# Fitting a minibinder to bacterial dihydrofolate reductase

This site on bacterial dihydrofolate reductase mixes aromatic and aliphatic side chains with charged groups and exposed loop backbone. A binder has to cover the greasy surfaces while leaving each polar group either a partner or access to water.

Target sequence: MTVKISLIAAVAENGVIGKDNWMPWHIKSEFQYFKNTTMGRPIVMGRKSFEALGKPLPGRQNIVVTRDRNYKAAGVIVTHSVEDGIGIARDIAKKEGLDEIFIGGGSEIYKLSLPDADRLYLTEIHLKPEGDTYFPPFDRGDWKEIKREFHPKKEGETADYTITVLERKLPKG

Starting minibinder, 75 residues: MTVKEFLDSLSPEKRKELKEMVKDIKAFFANALGVDEPMEDAYFEMYDGFAAKLKSEGVSEENVNLVFYILEKEL

Computed backbone of the complex, before any changes:
């Protein structure tokens, strides 16, 4: 069984995924979607994204990528390249009988992992906020959209959103 | 009421109170994404309390998160 490499992100219409350690939106049902989608599976993230959380995500093996060779954090596996982080995450998934690992961001980690990604879980947030962090551009022609589901905002939520899931097209030959 | 008008209207004491709420909410953020229902509920209760407080002062629902962000930057 091959372990899929999946990116998961909430992305505004203008490509923004965050601003200075914070998302420009707050959508409870999208937080629940992220939780339910990633639960029980290894998740790889950059140091800045991990520090924005403040502690490890419960119920998932947290793998943190940083160039800082002296970086230490309780409850996570620290790695120094995206390739090593993915490798460790896949080894854990294989041992536990799991078929998927997640890349949870931020921008640089998405950019570096996207060439190896099998699946994209992209929640489209229907906003165009100011931001300083972006999801990397990619050729949608290389991807097949396997899910699209519109969600009108509920009371207390910032915006409407659309859940999408994309799978990388198989190479010919 | 604009976010700038709201923020400019705050006394130093009120601004400090809101910033402490933001600090507490931020510390609980990972729980919004966790398995422990009581801790997940605590995060959303804290955020909803902050949002309700701002809305009672005339901040629109869509601007609550922008106020949160601006106050967070002041920490």
């Amino acid at each position: 069984m091959t372990v899929k490499i999946s990116l998961i992100a909430a992305v505004a219409e203008n490509g923004v995924i965050g601003k200075d350690n914070w998302m420009p939106w707050h959508i409870k049902s999208e937080f629940q979607y992220f939780k339910n989608t990633t639960m029980g599976r290894p998740i790889v993230m950059g140091r800045k994204s991990f520090e924005a959380l403040g502690k490890p995500l419960p119920g998932r093996q947290n793998i943190v990528v940083t160039r800082d060779r002296n970086y230490k954090a309780a409850g996570v596996i620290v790695t120094h390249s995206v390739e090593d982080g993915i490798g460790i995450a896949r080894d854990i998934a294989k041992k536990e009988g799991l078929d998927e690992i997640f890349i949870g961001g931020g921008s640089e980690i998405y950019k570096l992992s996207l060439p190896d990604a099998d699946r994209l879980y992209l929640t489209e947030i229907h906003l165009k906020p100011e931001g300083d962090t972006y999801f990397p551009p990619f050729d949608r022609g290389d991807w097949k959209e396997i899910k699209r589901e519109f969600h009108p905002k509920k009371e207390g939520e910032t915006a409407d959103y659309t859940i999408t899931v994309l799978e990388r097209k198989l190479p010919k030959g | 009421m604009t976010v700038k008008e709201f923020l400019d209207s705050l006394s130093p004491e009120k601004r400090k109170e809101l910033k402490e709420m933001v600090k507490d909410i931020k510390a609980f953020f990972a729980n919004a994404l966790g398995v422990d229902e009581p801790m997940e509920d605590a995060y959303f209760e804290m955020y909803d309390g902050f949002a309700a407080k701002l809305k009672s002062e005339g901040v629109s629902e869509e601007n609550v998160n922008l106020v949160f962000y601006i106050l967070e930057k002041e920490l």

All structures and binding effects here are computed, so however reasonable they look, they remain unmeasured predictions. Each candidate is compared with the parent, the best design so far. Mutations are always in the binder.

## The aromatic contacts

What comes of alanine in place of Phe29 and leucine in place of Tyr69? Phe29, in helix 2, rests on target Phe31 and Leu53; Tyr69, in helix 4, meets target Lys19, Asp20 and Trp22. The candidate ranks far lower and has no reliable placement. Lost aromatic surface is a plausible cause, but neither mutation can be singled out.

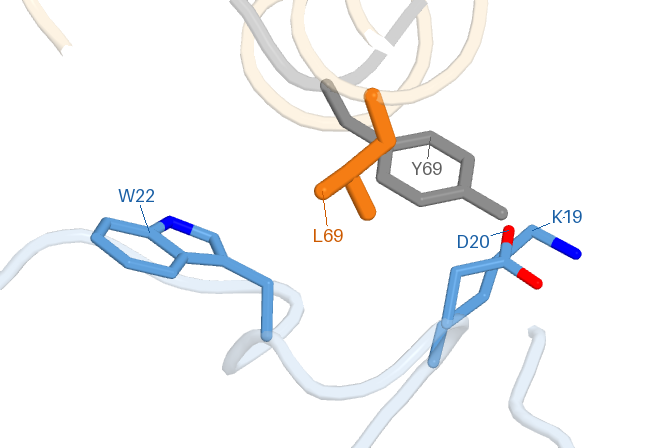
Leucine in place of Tyr69 near target Lys19, Asp20 and Trp22, with the old side chain gray, the new orange and target residues blue. Throughout, dashed lines are the polar contacts of just the one model drawn; the text follows the consensus of the predictions, so the two can differ.

How does phenylalanine in place of Tyr43 fare? This helix 3 tyrosine touches and hydrogen-bonds to target His26. The candidate ranks worse, and its position is uncertain. Only a hydroxyl is removed, suggesting that the hydrogen bond helps this parent.

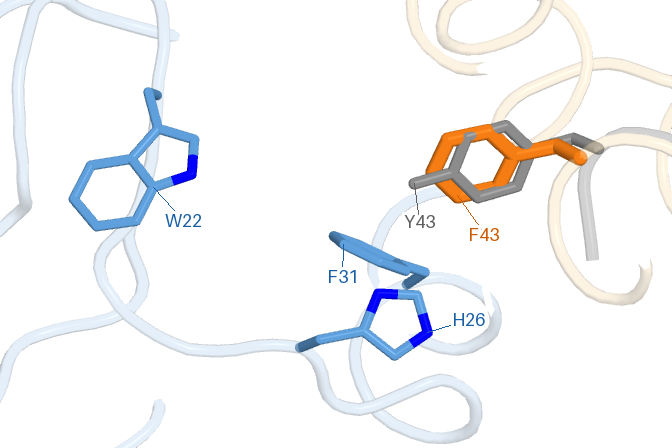
Phenylalanine in place of Tyr43, with target Trp22, His26 and Phe31.

What about glutamine in place of Phe44, which lies in helix 3 against target His26, Lys28 and Phe31? It gives a far poorer predicted binder, with no dependable pose. A polar amide probably cannot replace the ring's packing.

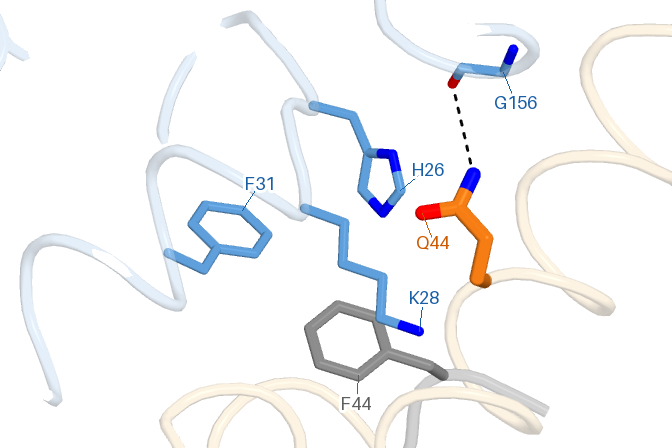
Glutamine in place of Phe44, with target His26, Lys28 and Phe31.

## The end of helix 2

How does lysine in place of Gly34 rank? This loop glycine only grazes target Lys35, Met39, Pro58 and Arg60. The candidate ranks far worse and cannot be placed confidently. Nearby positive charges may repel lysine, or the turn may need glycine's flexibility.

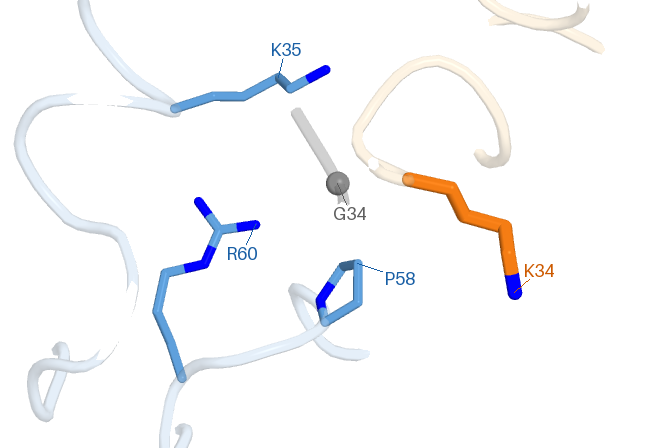
Lysine in place of Gly34, with target Lys35, Pro58 and Arg60.

What if lysine in place of Gly34 comes with proline in place of Ala32, a helix 2 residue that brushes target Phe31? The pair ranks far lower, with no settled pose. Proline may distort the helix, but the lysine alone already causes a large drop.

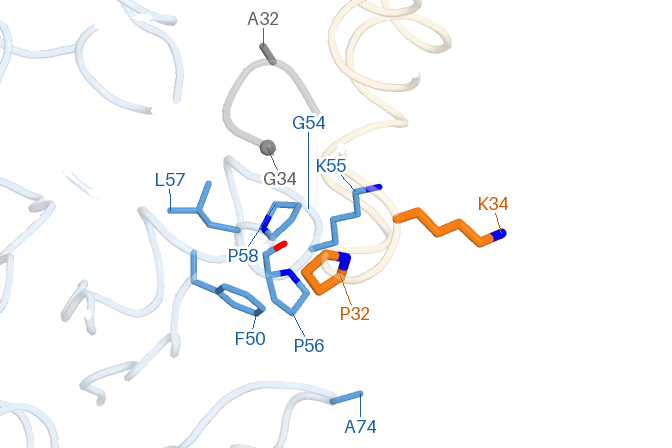
Lysine in place of Gly34 and proline in place of Ala32, overlaid on the parent's pose near target Lys55, Leu57 and Pro58.

What follows from tryptophan in place of Leu33 and methionine in place of Phe44? Leu33 nestles among target Phe31, Phe34 and Leu57, its backbone bonded to target Arg60; Phe44 covers target His26, Lys28 and Phe31. By the model, binding is far less likely, and no clear pose emerges. Crowding at 33, ring loss at 44 or both could be responsible.

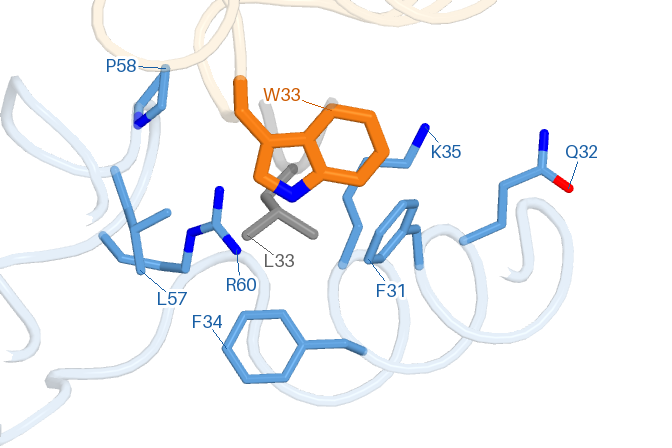
Tryptophan in place of Leu33, overlaid on the parent's pose near target Phe31, Phe34 and Leu57.

And lysine in place of Leu33, alone in that same pocket? It ranks far worse, without a trustworthy placement. Burying a charge among hydrophobic side chains is probably costly.

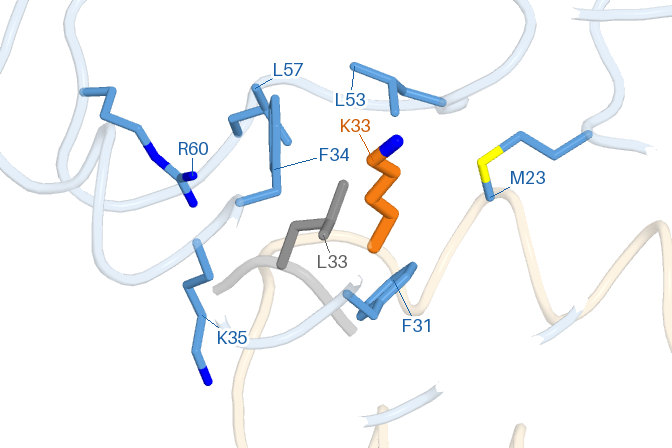
Lysine in place of Leu33, with target Phe31, Phe34 and Leu57.

## Helix 4 and the target's tryptophan loop

What does arginine in place of Glu72 do? The glutamate hardly reaches target Trp22. This candidate ranks better and becomes the parent. Arg72 lies against that tryptophan and hydrogen-bonds to the backbone of target Asp20, while binder Tyr69 gains a bond to the backbone of target Lys19. Arginine's reach and hydrogen-bond donors seem to suit this loop, although binder Asn65 loses its bonds to the target backbone.

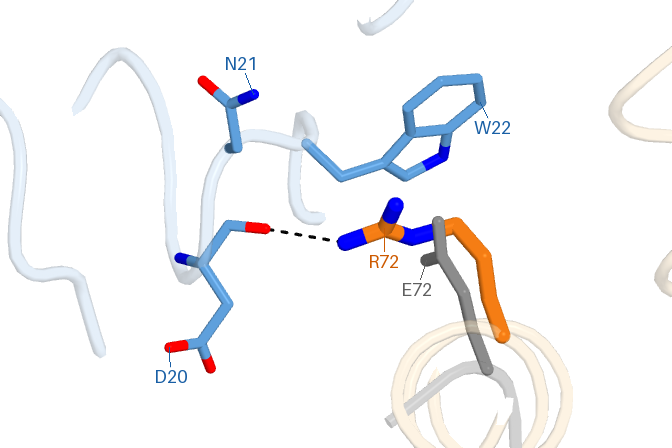
Arginine in place of Glu72, with target Asp20, Asn21 and Trp22.

How about proline in place of Asn65, which now simply leans on target Trp25? The candidate ranks lower. Proline touches target Pro24, Trp25 and Thr158, but binder Tyr69 loses its bond to target Lys19. In this parent, a shift along the helix may offset the added packing.

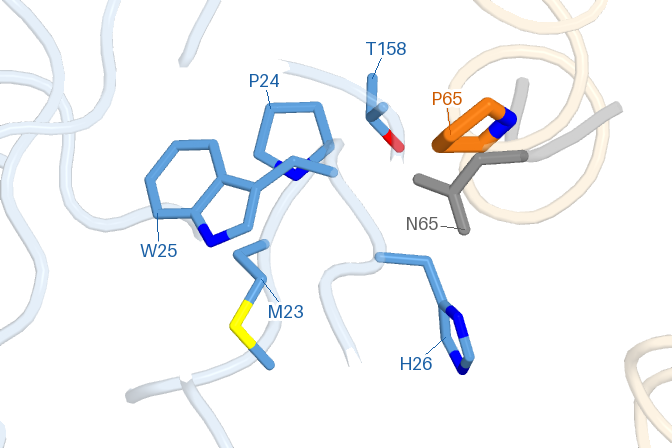
Proline in place of Asn65, with target Pro24, Trp25 and Thr158.

## Helix 2 and its following loop

What happens with proline in place of Val35, a loop residue touching target Met39? The result is a better predicted binder and the new parent. Pro35 reaches target Pro58 as well as Met39, binder Ala32 settles against target Phe31, and the backbones of binder Ala32 and Gly34 bond to target Lys35. Proline may hold the loop in a matching shape.

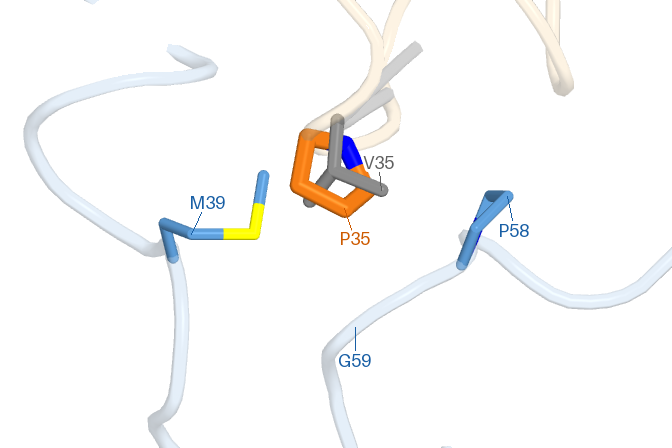
Proline in place of Val35, with target Met39, Pro58 and Gly59.

How does methionine in place of Pro35 compare, beside target Met39 and Pro58? It ranks far worse. Methionine keeps only the Met39 contact, and the neighbouring backbone bonds to target Lys35 disappear. Loop shape apparently matters more here than a long greasy side chain.

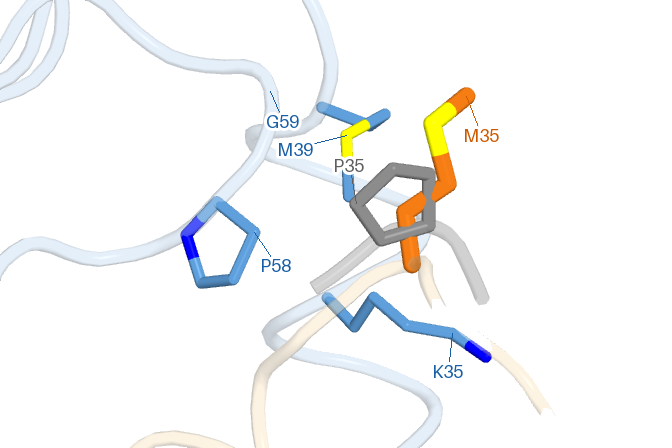
Methionine in place of Pro35, with target Lys35, Met39 and Pro58.

What is the effect of methionine in place of Phe29, whose ring now meets target Trp22, Met23, Phe31 and Leu53? The model finds this candidate less likely to bind. Methionine misses target Met23 and Leu53, and the backbone bonds to target Lys35 go too. A broad ring probably fills this hollow more fully.

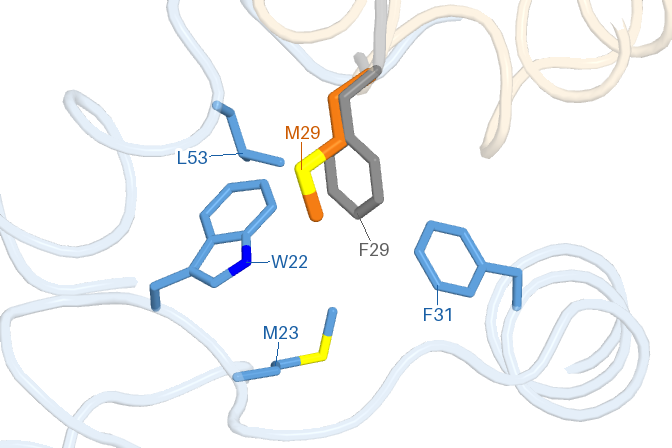
Methionine in place of Phe29, with target Trp22, Met23, Phe31 and Leu53.

Where does leucine in place of Ala32 rank? The alanine touches target Phe31 and bonds through its backbone to target Lys35. The candidate ranks far lower. Leucine keeps the first contact, but neither it nor binder Gly34 bonds to that lysine. Its bulk may displace the end of the helix.

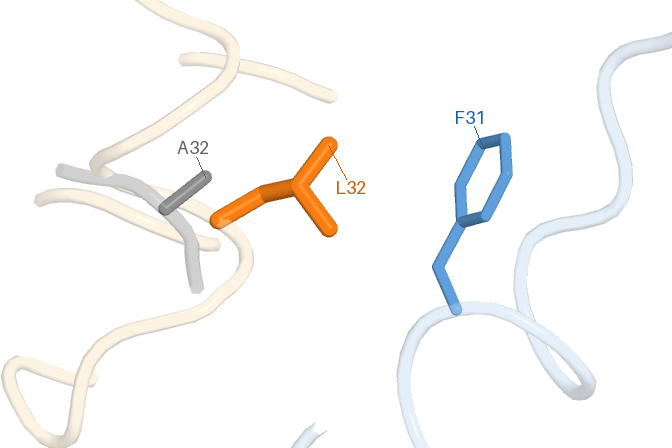
Leucine in place of Ala32, with target Phe31.

## Helices 3 and 4, and the loop before them

What results from arginine in place of Tyr43 with aspartate in place of Glu61? Tyr43 now only skims target His26 and Phe31, while Glu61, in helix 4, bonds to the backbone of target Gly156. The pair makes a far poorer predicted binder whose pose is unresolved. Ring loss, added charge or shorter reach could each contribute.

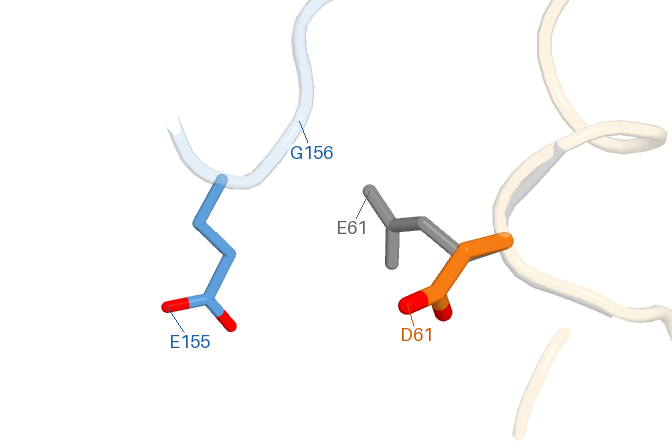
Aspartate in place of Glu61, overlaid on the parent's pose near target Glu155 and Gly156.

What about glutamine in place of Tyr69? The tyrosine rests on target Lys19, hydrogen-bonding to its backbone and to target Asp20. This candidate ranks higher and is carried forward. Gln69 bonds to the backbone of target Met23, and binder Tyr43 regains its hold on target His26. A flexible amide may suit the exposed backbone. The backbone bonds to target Lys35 vanish, so their loss alone is unlikely to explain the earlier drops.

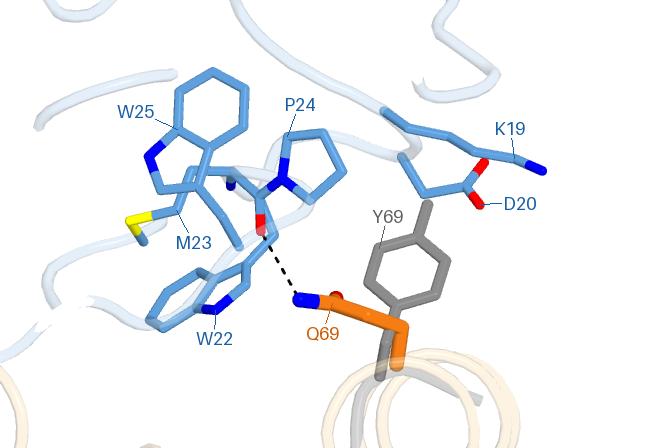
Glutamine in place of Tyr69, with target Lys19, Asp20 and Met23.

How does asparagine in place of Gly34 fare, where glycine still makes only glancing contact with target Lys35, Met39, Pro58 and Arg60? It ranks far worse. Asparagine touches target Pro58 and makes a backbone bond to target Lys35, while binder Tyr43 loses its bond to target His26. These contacts hardly explain so large a drop; as with lysine, the turn may need glycine.

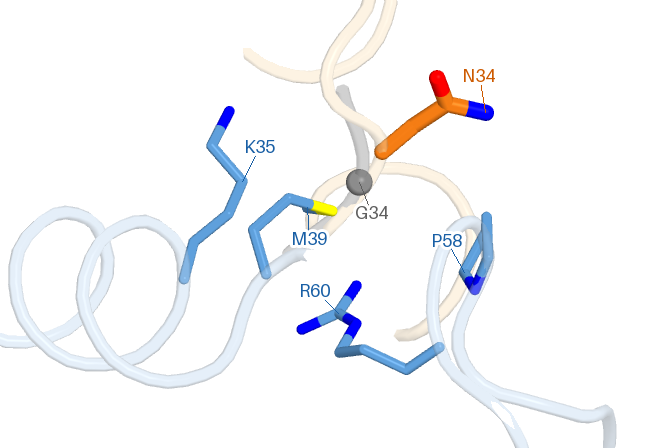
Asparagine in place of Gly34, with target Lys35, Met39, Pro58 and Arg60.

What do tyrosine in place of Phe44 and proline in place of Asn65 do together? Phe44 contacts target His26, Lys28 and Phe31, and Asn65 touches target Trp25. The candidate ranks better, and both mutations are kept. Tyr44 preserves the ring's contacts, Pro65 meets target Pro24 and Trp25, binder Leu66 also reaches Pro24, and binder Gln69 gains a bond to the backbone of target Lys19. Proline alone ranks lower in an earlier parent, so context may matter, and neither mutation can claim the gain.

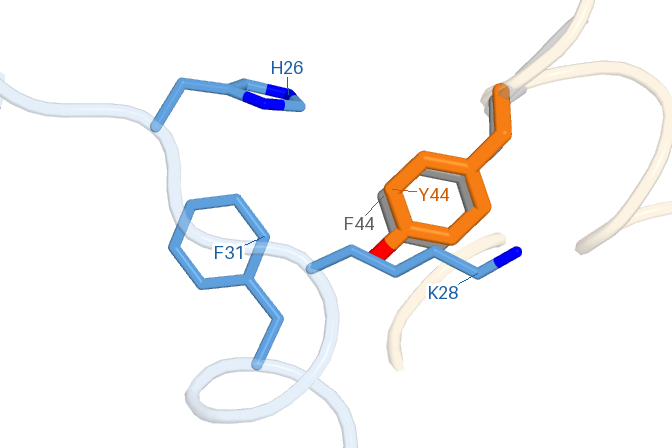
Tyrosine in place of Phe44, with target His26, Lys28 and Phe31.

What comes of threonine in place of Tyr47, a helix 3 residue lying against target His26? By the model, this candidate is far less likely to bind. Threonine still touches the histidine, but binder Tyr43 loses its bond there, and binder Tyr44 leaves target His26 and Phe31. Despite new contacts elsewhere, the large ring seems needed to support its aromatic neighbours.

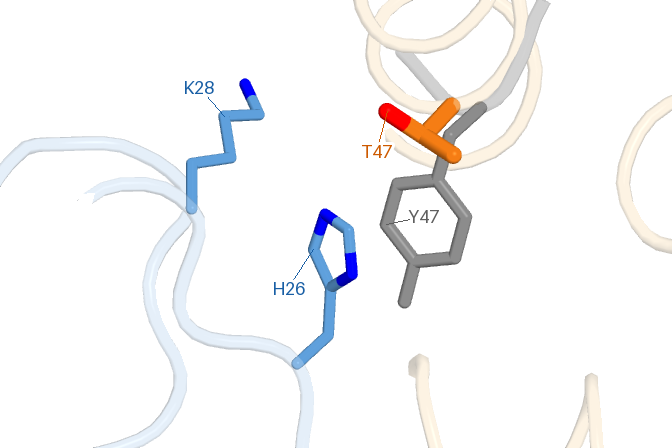
Threonine in place of Tyr47, with target His26 and Lys28.

## The whole interface

The best design carries Pro35, Tyr44, Pro65, Gln69 and Arg72. It ranks far better than the start and has a confidently predicted interface.

Final sequence: MTVKEFLDSLSPEKRKELKEMVKDIKAFFANALGPDEPMEDAYYEMYDGFAAKLKSEGVSEENVPLVFQILRKEL

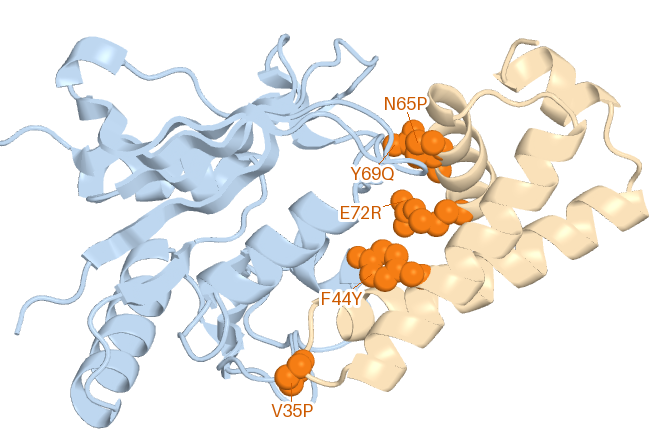
The final complex, with the target pale blue, the binder pale orange and side chains that differ from the start as orange spheres.

The predictions favor a hydrophobic center, with binder Phe29 and Leu33 covering the patch around target Phe31. They favor rings at binder positions 43, 44 and 47 beside target His26, including a hydroxyl at 43. The turn between these groups does best with small Ala32, flexible Gly34 and rigid Pro35.

Along helix 4, they favor glutamine at 69 and arginine at 72, both able to donate hydrogen bonds to the target's loop backbone. Binder Pro65 is supported only alongside Tyr44 in the later parent. The changes to avoid, by these predictions, are charge at 33, extra bulk at 32 or 34, a flexible chain at 35, and nonaromatic replacements at 29, 44 or 47.